# Designing a minibinder for a single-stranded DNA-binding protein

The target is a single-stranded DNA-binding protein from Lactobacillales.

Target sequence: MNQFQAIGRLAREVDLKEFSNTGNAVLNNVLAIPRSFNQDKDRTDFIPIVAWNATGKLMARYLKKGDEIAIIGNLQSRSYENKEGQTVYTVEVNVRQVQFLRKKQENLQEITINTVSNPN

Starting binder sequence: PLFKSDEDAVESLSDMLDLAKGNPGNKALIYAFMRFLQRVIREYPDEDIRAFAANQYRYFEELLRR

Predicted complex (target, then binder):
């Protein structure tokens, strides 16, 4: 099993790259995740994230730098050769699900009840 | 309409996902969300939001399997 979940804020400006010949789109960003339940509570982790196609497009449509989101994804390794020919490995999160958090707290139970009890 | 706006759609679907994550043993709730997601996948005008709902549906399928 390879699953990653976190809540954090976008640390970079949102930039969606589109490949017009294929219709594919990609968003690369960094998720700033504050550490909790540890002695070094002022530390933040900066986790590279990537989102493809509909996920990336919706993130670009509704999010900006500093916005809080929740994600579900999987870890993926990336590699490249540096100028000395050495392979360098990095890790990023492939975002499979994004949760768009409301800026004002609405009655989540009321919204959910209306949606579920009246599916038509 | 299913939602007040496209923005309301992505936020409401996100709320459903969050509620399901907090109640993973409530299979009746998860099945109800999955039925609603099938409706969004079939009927919602915005293609990206239909794909977003489809991604959530797959996550709920995985959740039910464990």
């Amino acid at each position: 099993m390879n699953q990653f979940q976190a809540i954090g804020r976008l640390a970079r400006e949102v930039d969606l790259k589109e490949f017009s010949n294929t219709g594919n789109a990609v968003l690369n960003n960094v998720l700033a995740i504050p550490r909790s339940f540890n002695q070094d509570k002022d530390r933040t982790d900066f986790i590279p994230i990537v989102a493809w196609n509909a996920t990336g497009k919706l993130m670009a449509r509704y999010l900006k730098k500093g916005d809080e989101i929740a994600i579900i994804g999987n870890l993926q390794s990336r590699s490249y050769e540096n100028k000395e020919g050495q392979t360098v490995y990095t890790v990023e999160v492939n975002v499979r699900q994004v949760q768009f958090l409301r800026k004002k707290q609405e009655n989540l139970q009321e919204i959910t009840i209306n949606t579920v009890s009246n599916p038509n | 309409p299913l939602f007040k706006s496209d923005e309301d759609a992505v936020e409401s679907l996100s709320d459903m996902l969050d509620l399901a994550k907090g109640n993973p043993g409530n299979k009746a709730l998860i099945y109800a969300f999955m039925r609603f997601l099938q409706r969004v996948i079939r009927e919602y005008p915005d293609e990206d939001i239909r794909a977003f709902a489809a991604n959530q549906y797959r996550y709920f399928e995985e959740l039910l399997r464990r």

All structures here are computed models, and every effect on binding is an estimate that no experiment has tested.

## 1. p.Asp46Asn

Asp46, in a binder loop, forms a salt bridge with the target's Arg61. What happens when asparagine takes its place?

The variant comes out far behind the starting design in the prediction and is dropped. It cannot be placed reliably on the target. Asparagine is about the same size as aspartate but neutral, so the lost charge is the likely cause.

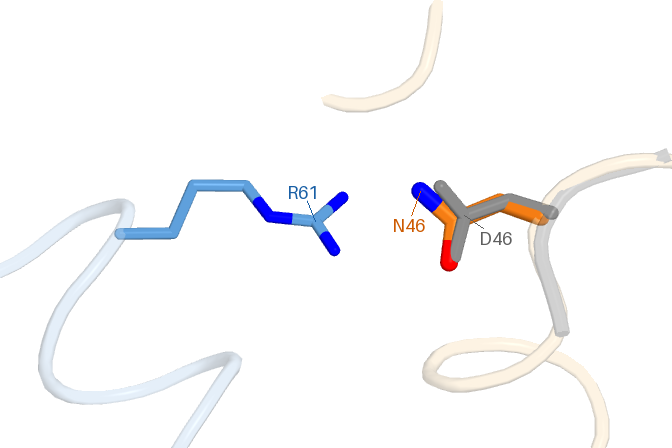
The p.Asp46Asn variant is laid onto the earlier pose beside target Arg61, with the old side chain gray, the new one orange and the target blue. Throughout, dashed lines are the polar contacts of just the one model drawn; only those that persist from model to model count as bonds in the text.

## 2. p.Glu62Asn

On binder helix 3, Glu62 pairs with the target's Arg96. How does a shorter, uncharged side chain fare?

In the prediction it comes out behind, and the starting design remains the current lead. Asn62 makes no lasting contact with the target, which suggests that the salt bridge contributes in this design.

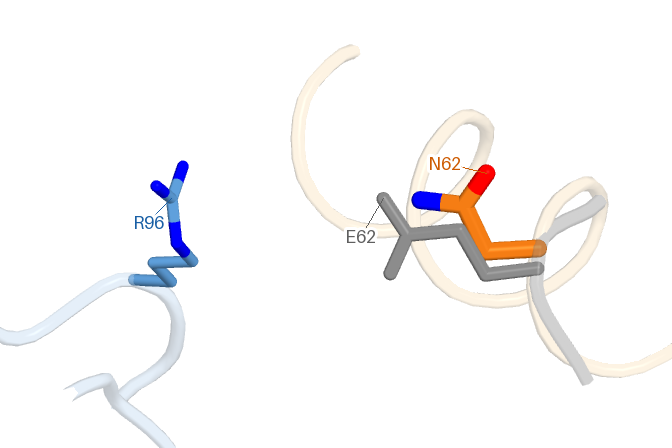
The replacement p.Glu62Asn is shown with target Arg96.

## 3. p.Leu17Phe/p.Leu19Ile

On binder helix 1, Leu17 rests against the target's Ile72, Gln97 and Gln99, while Leu19 meets its Thr112. What follows from replacing both leucines?

The pair comes out ahead in the prediction and becomes the current lead. Phe17 keeps the same partners, while Ile19 has no consistent contact. Binder Lys21 moves its hydrogen bond from target Gln99 to Gln5, and binder Ile49 loses touch with target Leu58. The aromatic ring may cover its patch more fully, but neither replacement is tested alone.

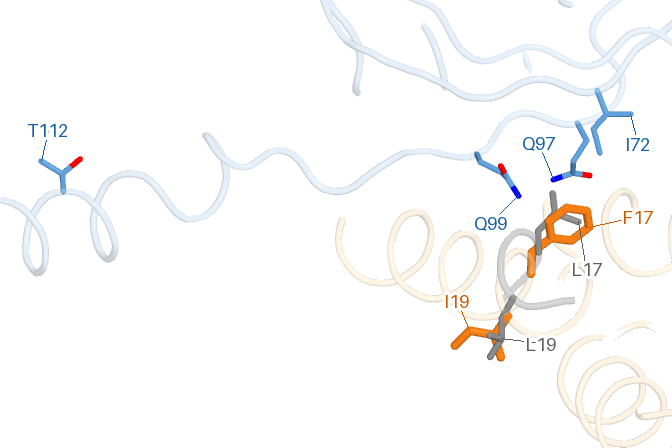
The pair p.Leu17Phe/p.Leu19Ile appears with target Ile72, Gln97, Gln99 and Thr112.

## 4. p.Asp18Leu

Asp18, on binder helix 1, only grazes the target's Gln99. What does a hydrophobic residue do here?

Leucine comes out far ahead in the prediction and joins the current lead. It settles against target Gln99, probably adding useful packing where a carboxylate would be costly to shield from water.

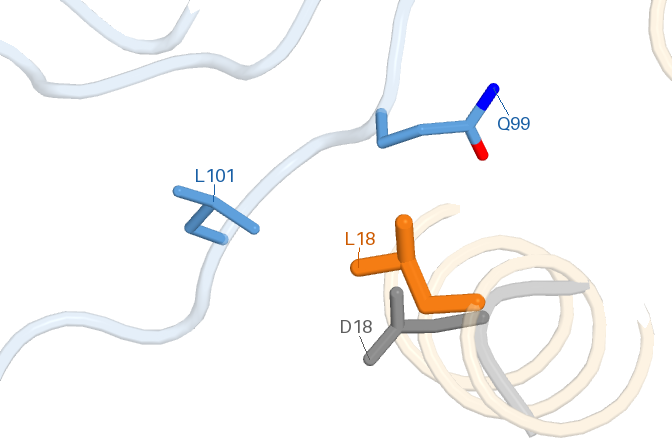
Target Gln99 and Leu101 are drawn beside p.Asp18Leu.

## 5. p.Glu11Asp/p.Ser12Val

Binder helix 1 holds the target's Arg102 through packing and a salt bridge from Glu11, and a hydrogen bond from Ser12. What if the acid is shortened and the hydroxyl removed?

The prediction puts this variant about level with the current lead, which stays. Asp11 keeps the salt bridge, but Val12 finds no regular partner. Binder Asp8 and Asp15 lose their bridges to Arg102, and binder Asn55 loses its hydrogen bond to target Thr55. The full polar network around Arg102 therefore seems unnecessary.

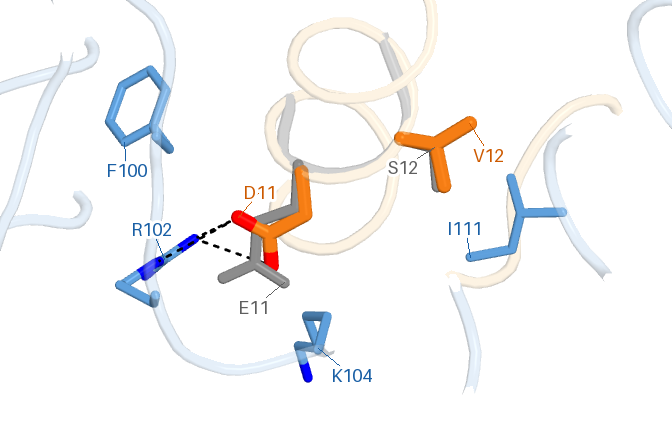
The pair p.Glu11Asp/p.Ser12Val is shown with target Phe100, Arg102, Lys104 and Ile111, the old binder laid onto the new pose.

## 6. p.Ser12Thr/p.Asp46Tyr

Binder Ser12 hydrogen-bonds to target Arg102, and the binder's loop residue Asp46 pairs with target Arg61. How do threonine and tyrosine compare?

Together they come out behind in the prediction, and neither is kept. Thr12 preserves the hydrogen bond, but Tyr46 makes no stable contact. Binder Val10 loses target Leu58, and binder Asp48 loses target Ala54 and Lys57, although new contacts form at target Tyr62 and Gln99. The missing acid at position 46 is the likelier cause, given variant 1, but threonine's share is unknown.

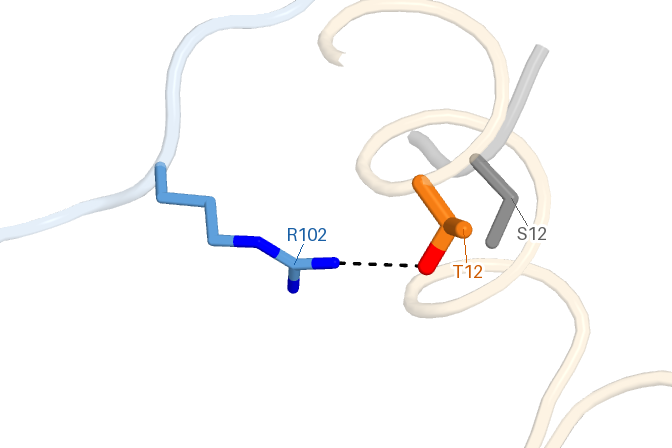
The replacement p.Ser12Thr appears beside target Arg102.

## 7. p.Ser14Met

Ser14, on binder helix 1, lies against the target's Gln99 and Phe100 and hydrogen-bonds to the Phe100 backbone. What is the effect of methionine?

This variant comes out far behind in the prediction and is discarded. Modeling finds no dependable arrangement for the complex. Methionine lacks the hydroxyl and is much longer, so it probably both breaks the bond and crowds the target's strand.

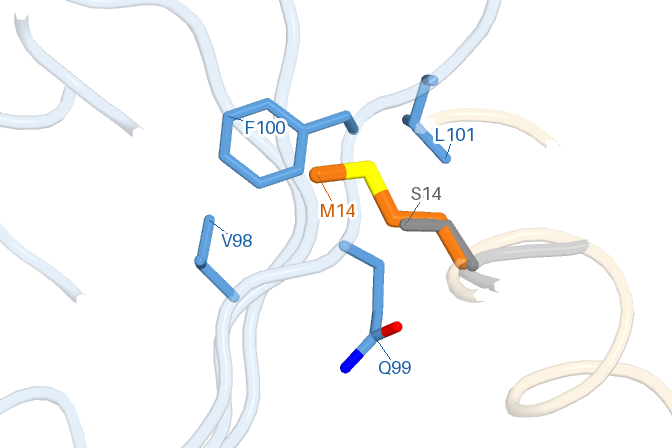
The p.Ser14Met variant is laid onto the earlier pose near target Val98, Gln99, Phe100 and Leu101.

## 8. p.Asp6Met

Early in binder helix 1, Asp6 just brushes the target's Arg61 and Tyr62. How does a nonpolar side chain perform there?

In the prediction, methionine comes out far behind, leaving the current lead unchanged. The binder's position on the target becomes uncertain. Aspartate's faint contacts do not explain so large a loss, though its charge might complement Arg61 or stabilize the start of the helix.

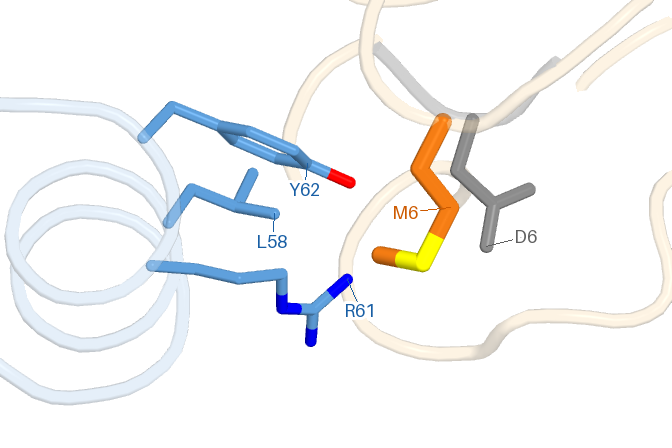
Target Leu58, Arg61 and Tyr62 are drawn with the p.Asp6Met variant laid onto the earlier pose.

## 9. p.Arg65Ala

Arg65, on binder helix 3, has no persistent contact with the target. Does trimming it to alanine matter?

The two designs come out about even in the prediction, so arginine stays. Alanine also lacks a target partner, consistent with a position outside the interface.

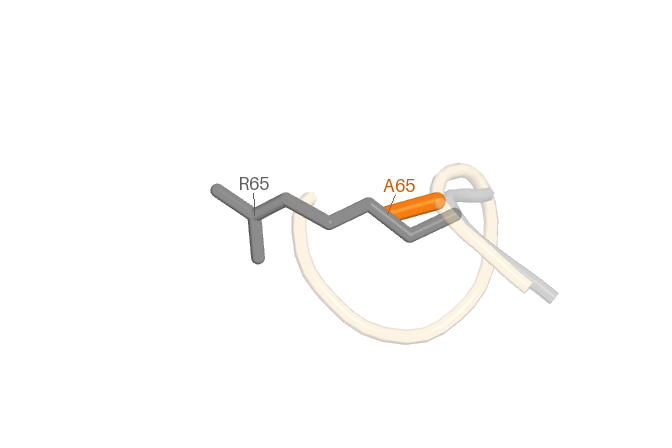
The replacement p.Arg65Ala is shown with the old binder laid onto the new pose and no target residue close enough to draw.

## 10. p.Asn55Trp

Asn55, on binder helix 3, hydrogen-bonds to target Thr55 and makes a backbone hydrogen bond with target Gln97. What happens with tryptophan?

The variant comes out far behind in the prediction and is set aside. Trp55 leans on target Ala54 and Thr55, but both hydrogen bonds vanish, and binder Tyr59 loses target Ile72. Binder Met16 and Ile19 gain contacts around target Thr112 without making up the difference. The bulky ring probably disturbs a close polar fit.

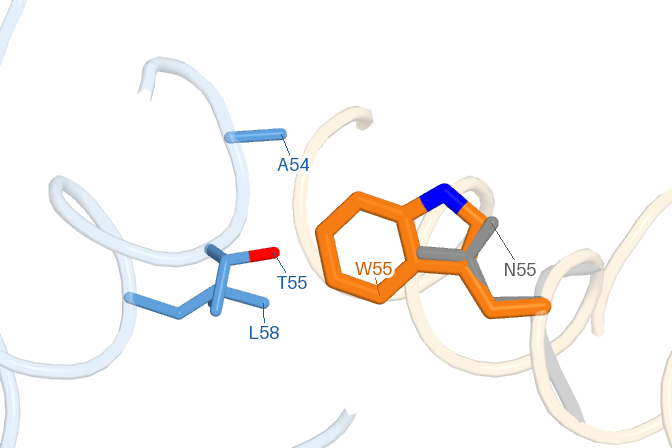
The replacement p.Asn55Trp appears with target Ala54, Thr55 and Leu58, the old binder laid onto the new pose.

## 11. p.Glu11Tyr

Glu11, on binder helix 1, lies along the target's Arg102 and forms a salt bridge with it. How does an aromatic ring compare?

Tyrosine comes out ahead in the prediction and enters the current lead. It contacts target Phe100 and Leu101 as well as Arg102, and binder Ile49 regains target Leu58. The broader packing apparently outweighs losing the Arg102 salt bridges from binder Glu11 and Asp8.

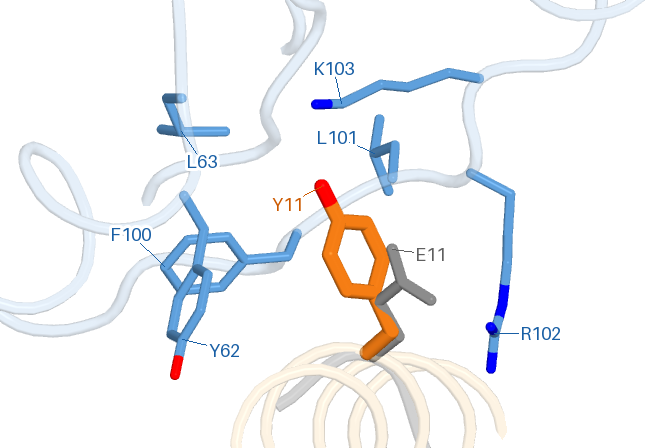
Target Tyr62, Leu63, Phe100, Leu101, Arg102 and Lys103 are drawn around p.Glu11Tyr.

## 12. p.Lys21Gln/p.Glu47Lys

Lys21, on binder helix 1, hydrogen-bonds to target Gln5 and rests on target Ile72, while Glu47 on helix 3 has no regular partner. What comes of changing both?

The prediction shows little difference, and the current lead stands. Gln21 only skims Gln5 and Ile72, and Lys47 sits near the like charge of target Lys57. Both changes look unfavorable, so these positions seem fairly tolerant, though their separate effects are unknown.

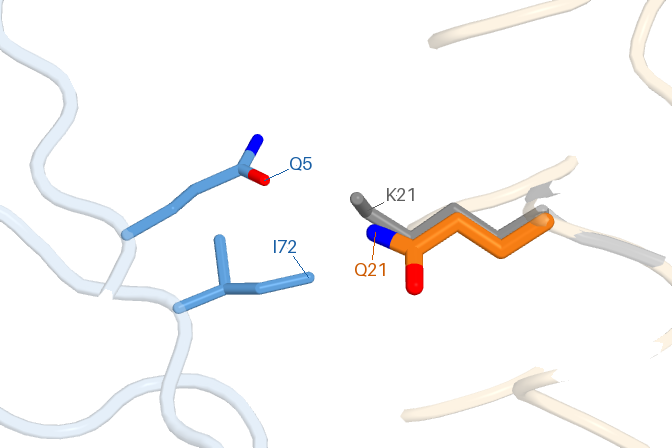
The replacement p.Lys21Gln is shown with target Gln5 and Ile72.

## 13. p.Glu62Asp

In the current lead, Glu62 on helix 3 scarcely reaches the target's Arg96. What does a shorter acid do?

Aspartate comes out about level in the prediction and is not adopted. It has no sustained target contact. Unlike in variant 2, the charge is retained and there is little contact left to lose, and either could explain the milder result.

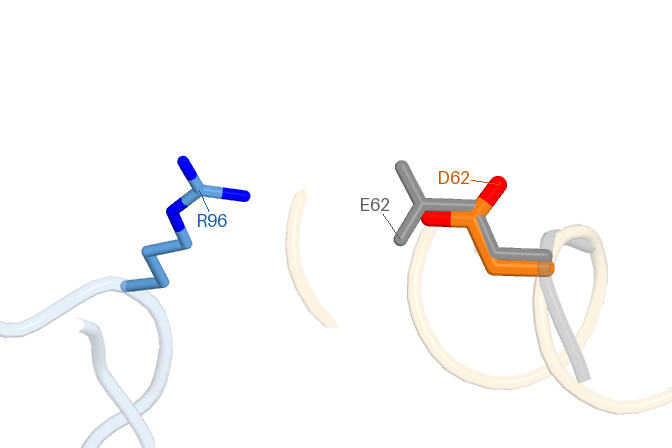
Target Arg96 is drawn beside p.Glu62Asp.

## 14. p.Glu7Arg

Glu7, on binder helix 1, sits against the target's Tyr62. What follows from reversing its charge?

Neither design comes out clearly ahead in the prediction, so glutamate remains. Arg7 still meets Tyr62 and forms a salt bridge with target Glu106, but also approaches the positive target Lys103. Attraction and repulsion may cancel, or packing may matter more than charge here.

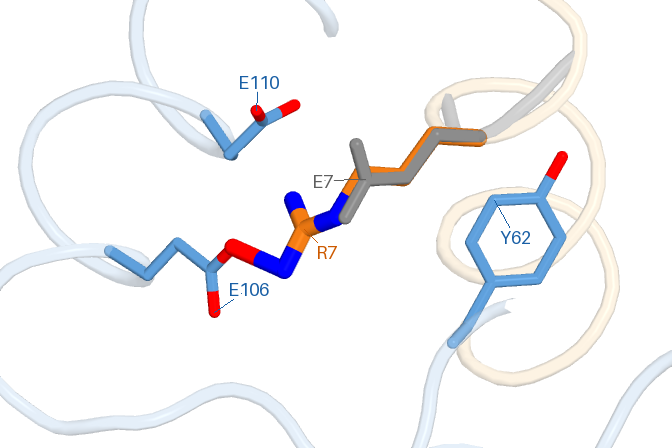
The replacement p.Glu7Arg appears with target Tyr62, Glu106 and Glu110, the old binder laid onto the new pose.

## 15. p.Tyr31Arg

Tyr31, on binder helix 2, makes no consistent contact with the target. Does arginine change anything?

The variant roughly ties with the current lead in the prediction and is not carried forward. Arg31 finds no partner either, presumably because it lies too far from the target.

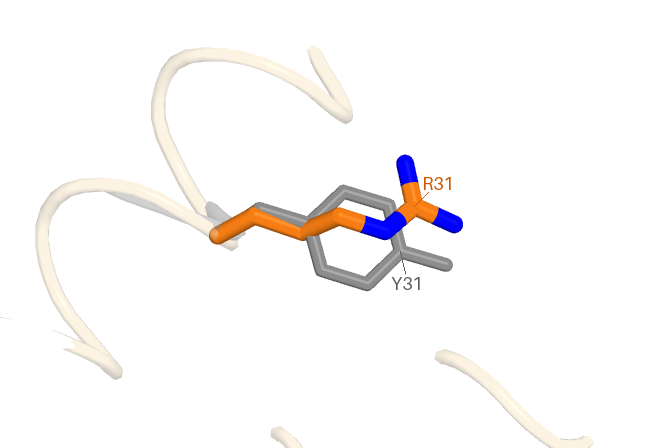
The replacement p.Tyr31Arg is shown with no target residue near enough to draw.

## 16. p.Lys21Arg

Binder Lys21 hydrogen-bonds to the target's Gln5 and lies against its Ile72. How does another long, positive side chain fare?

Arginine comes out about even in the prediction, and lysine is retained. Both interactions persist, which suggests that the two residues do the same job.

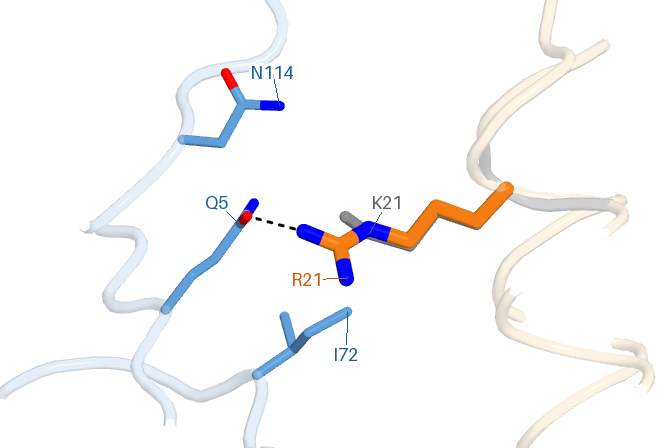
Target Gln5, Ile72 and Asn114 are drawn with p.Lys21Arg, the old binder laid onto the new pose.

## 17. p.Val10Leu

Val10, on binder helix 1, nestles among the target's Leu58, Tyr62 and Phe100. What does a slightly larger hydrophobic residue do?

The prediction is essentially unchanged, and the current lead keeps valine. Leu10 touches the same residues, while binder Ile49 loses target Leu58. The extra bulk may simply redistribute the packing.

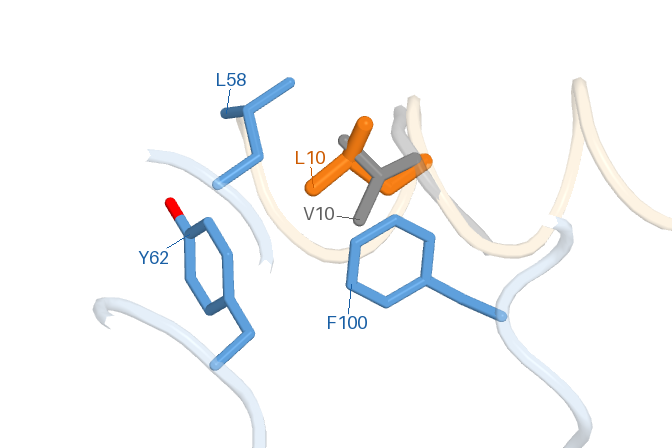
The replacement p.Val10Leu is shown with target Leu58, Tyr62 and Phe100.

## The final design and what the predictions favor

The best design carries p.Glu11Tyr/p.Leu17Phe/p.Asp18Leu/p.Leu19Ile. It comes out far ahead of the start in the prediction, with a confidently modeled interface.

Final binder sequence: PLFKSDEDAVYSLSDMFLIAKGNPGNKALIYAFMRFLQRVIREYPDEDIRAFAANQYRYFEELLRR

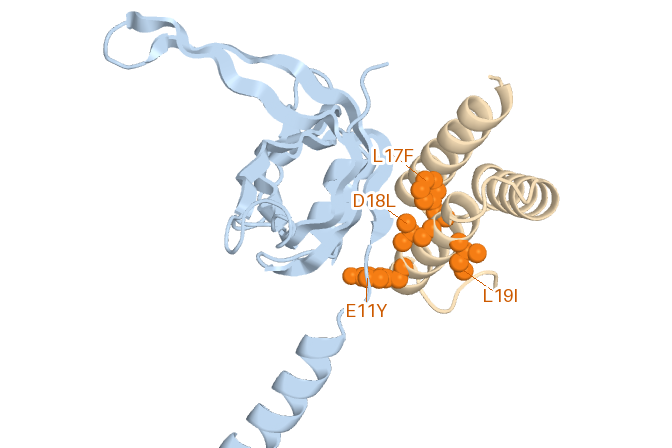
The final complex is shown with the target pale blue, the binder pale orange and the side chains that differ from the start as orange spheres.

The predictions favor a binder whose helices 1 and 3 cover the target's strands and adjacent helix with nonpolar side chains. Binder Val10, Ile49 and Phe52 gather around target Leu58, with Val10 and Phe52 also reaching Phe100. An aromatic residue at binder position 11 extends this surface over target Phe100 to Arg102, and leucine at 18 covers target Gln99. Binder Phe17 and Tyr59 both meet target Ile72.

Around that packing, the models favor a small serine at binder position 14 for the target's Phe100 backbone, and asparagine at 55 for target Thr55 and Gln97. They also favor aspartate at 46, which joins binder Asp48 in pairing with target Arg61, and aspartate at 6, for less clear reasons. Binder positions 7, 21, 31 and 65 tolerate the replacements tried, and 62 accepts either acid. The changes to avoid are added bulk at 14 or 55 and loss of the acid at 6, 46 or, at least in the starting design, 62.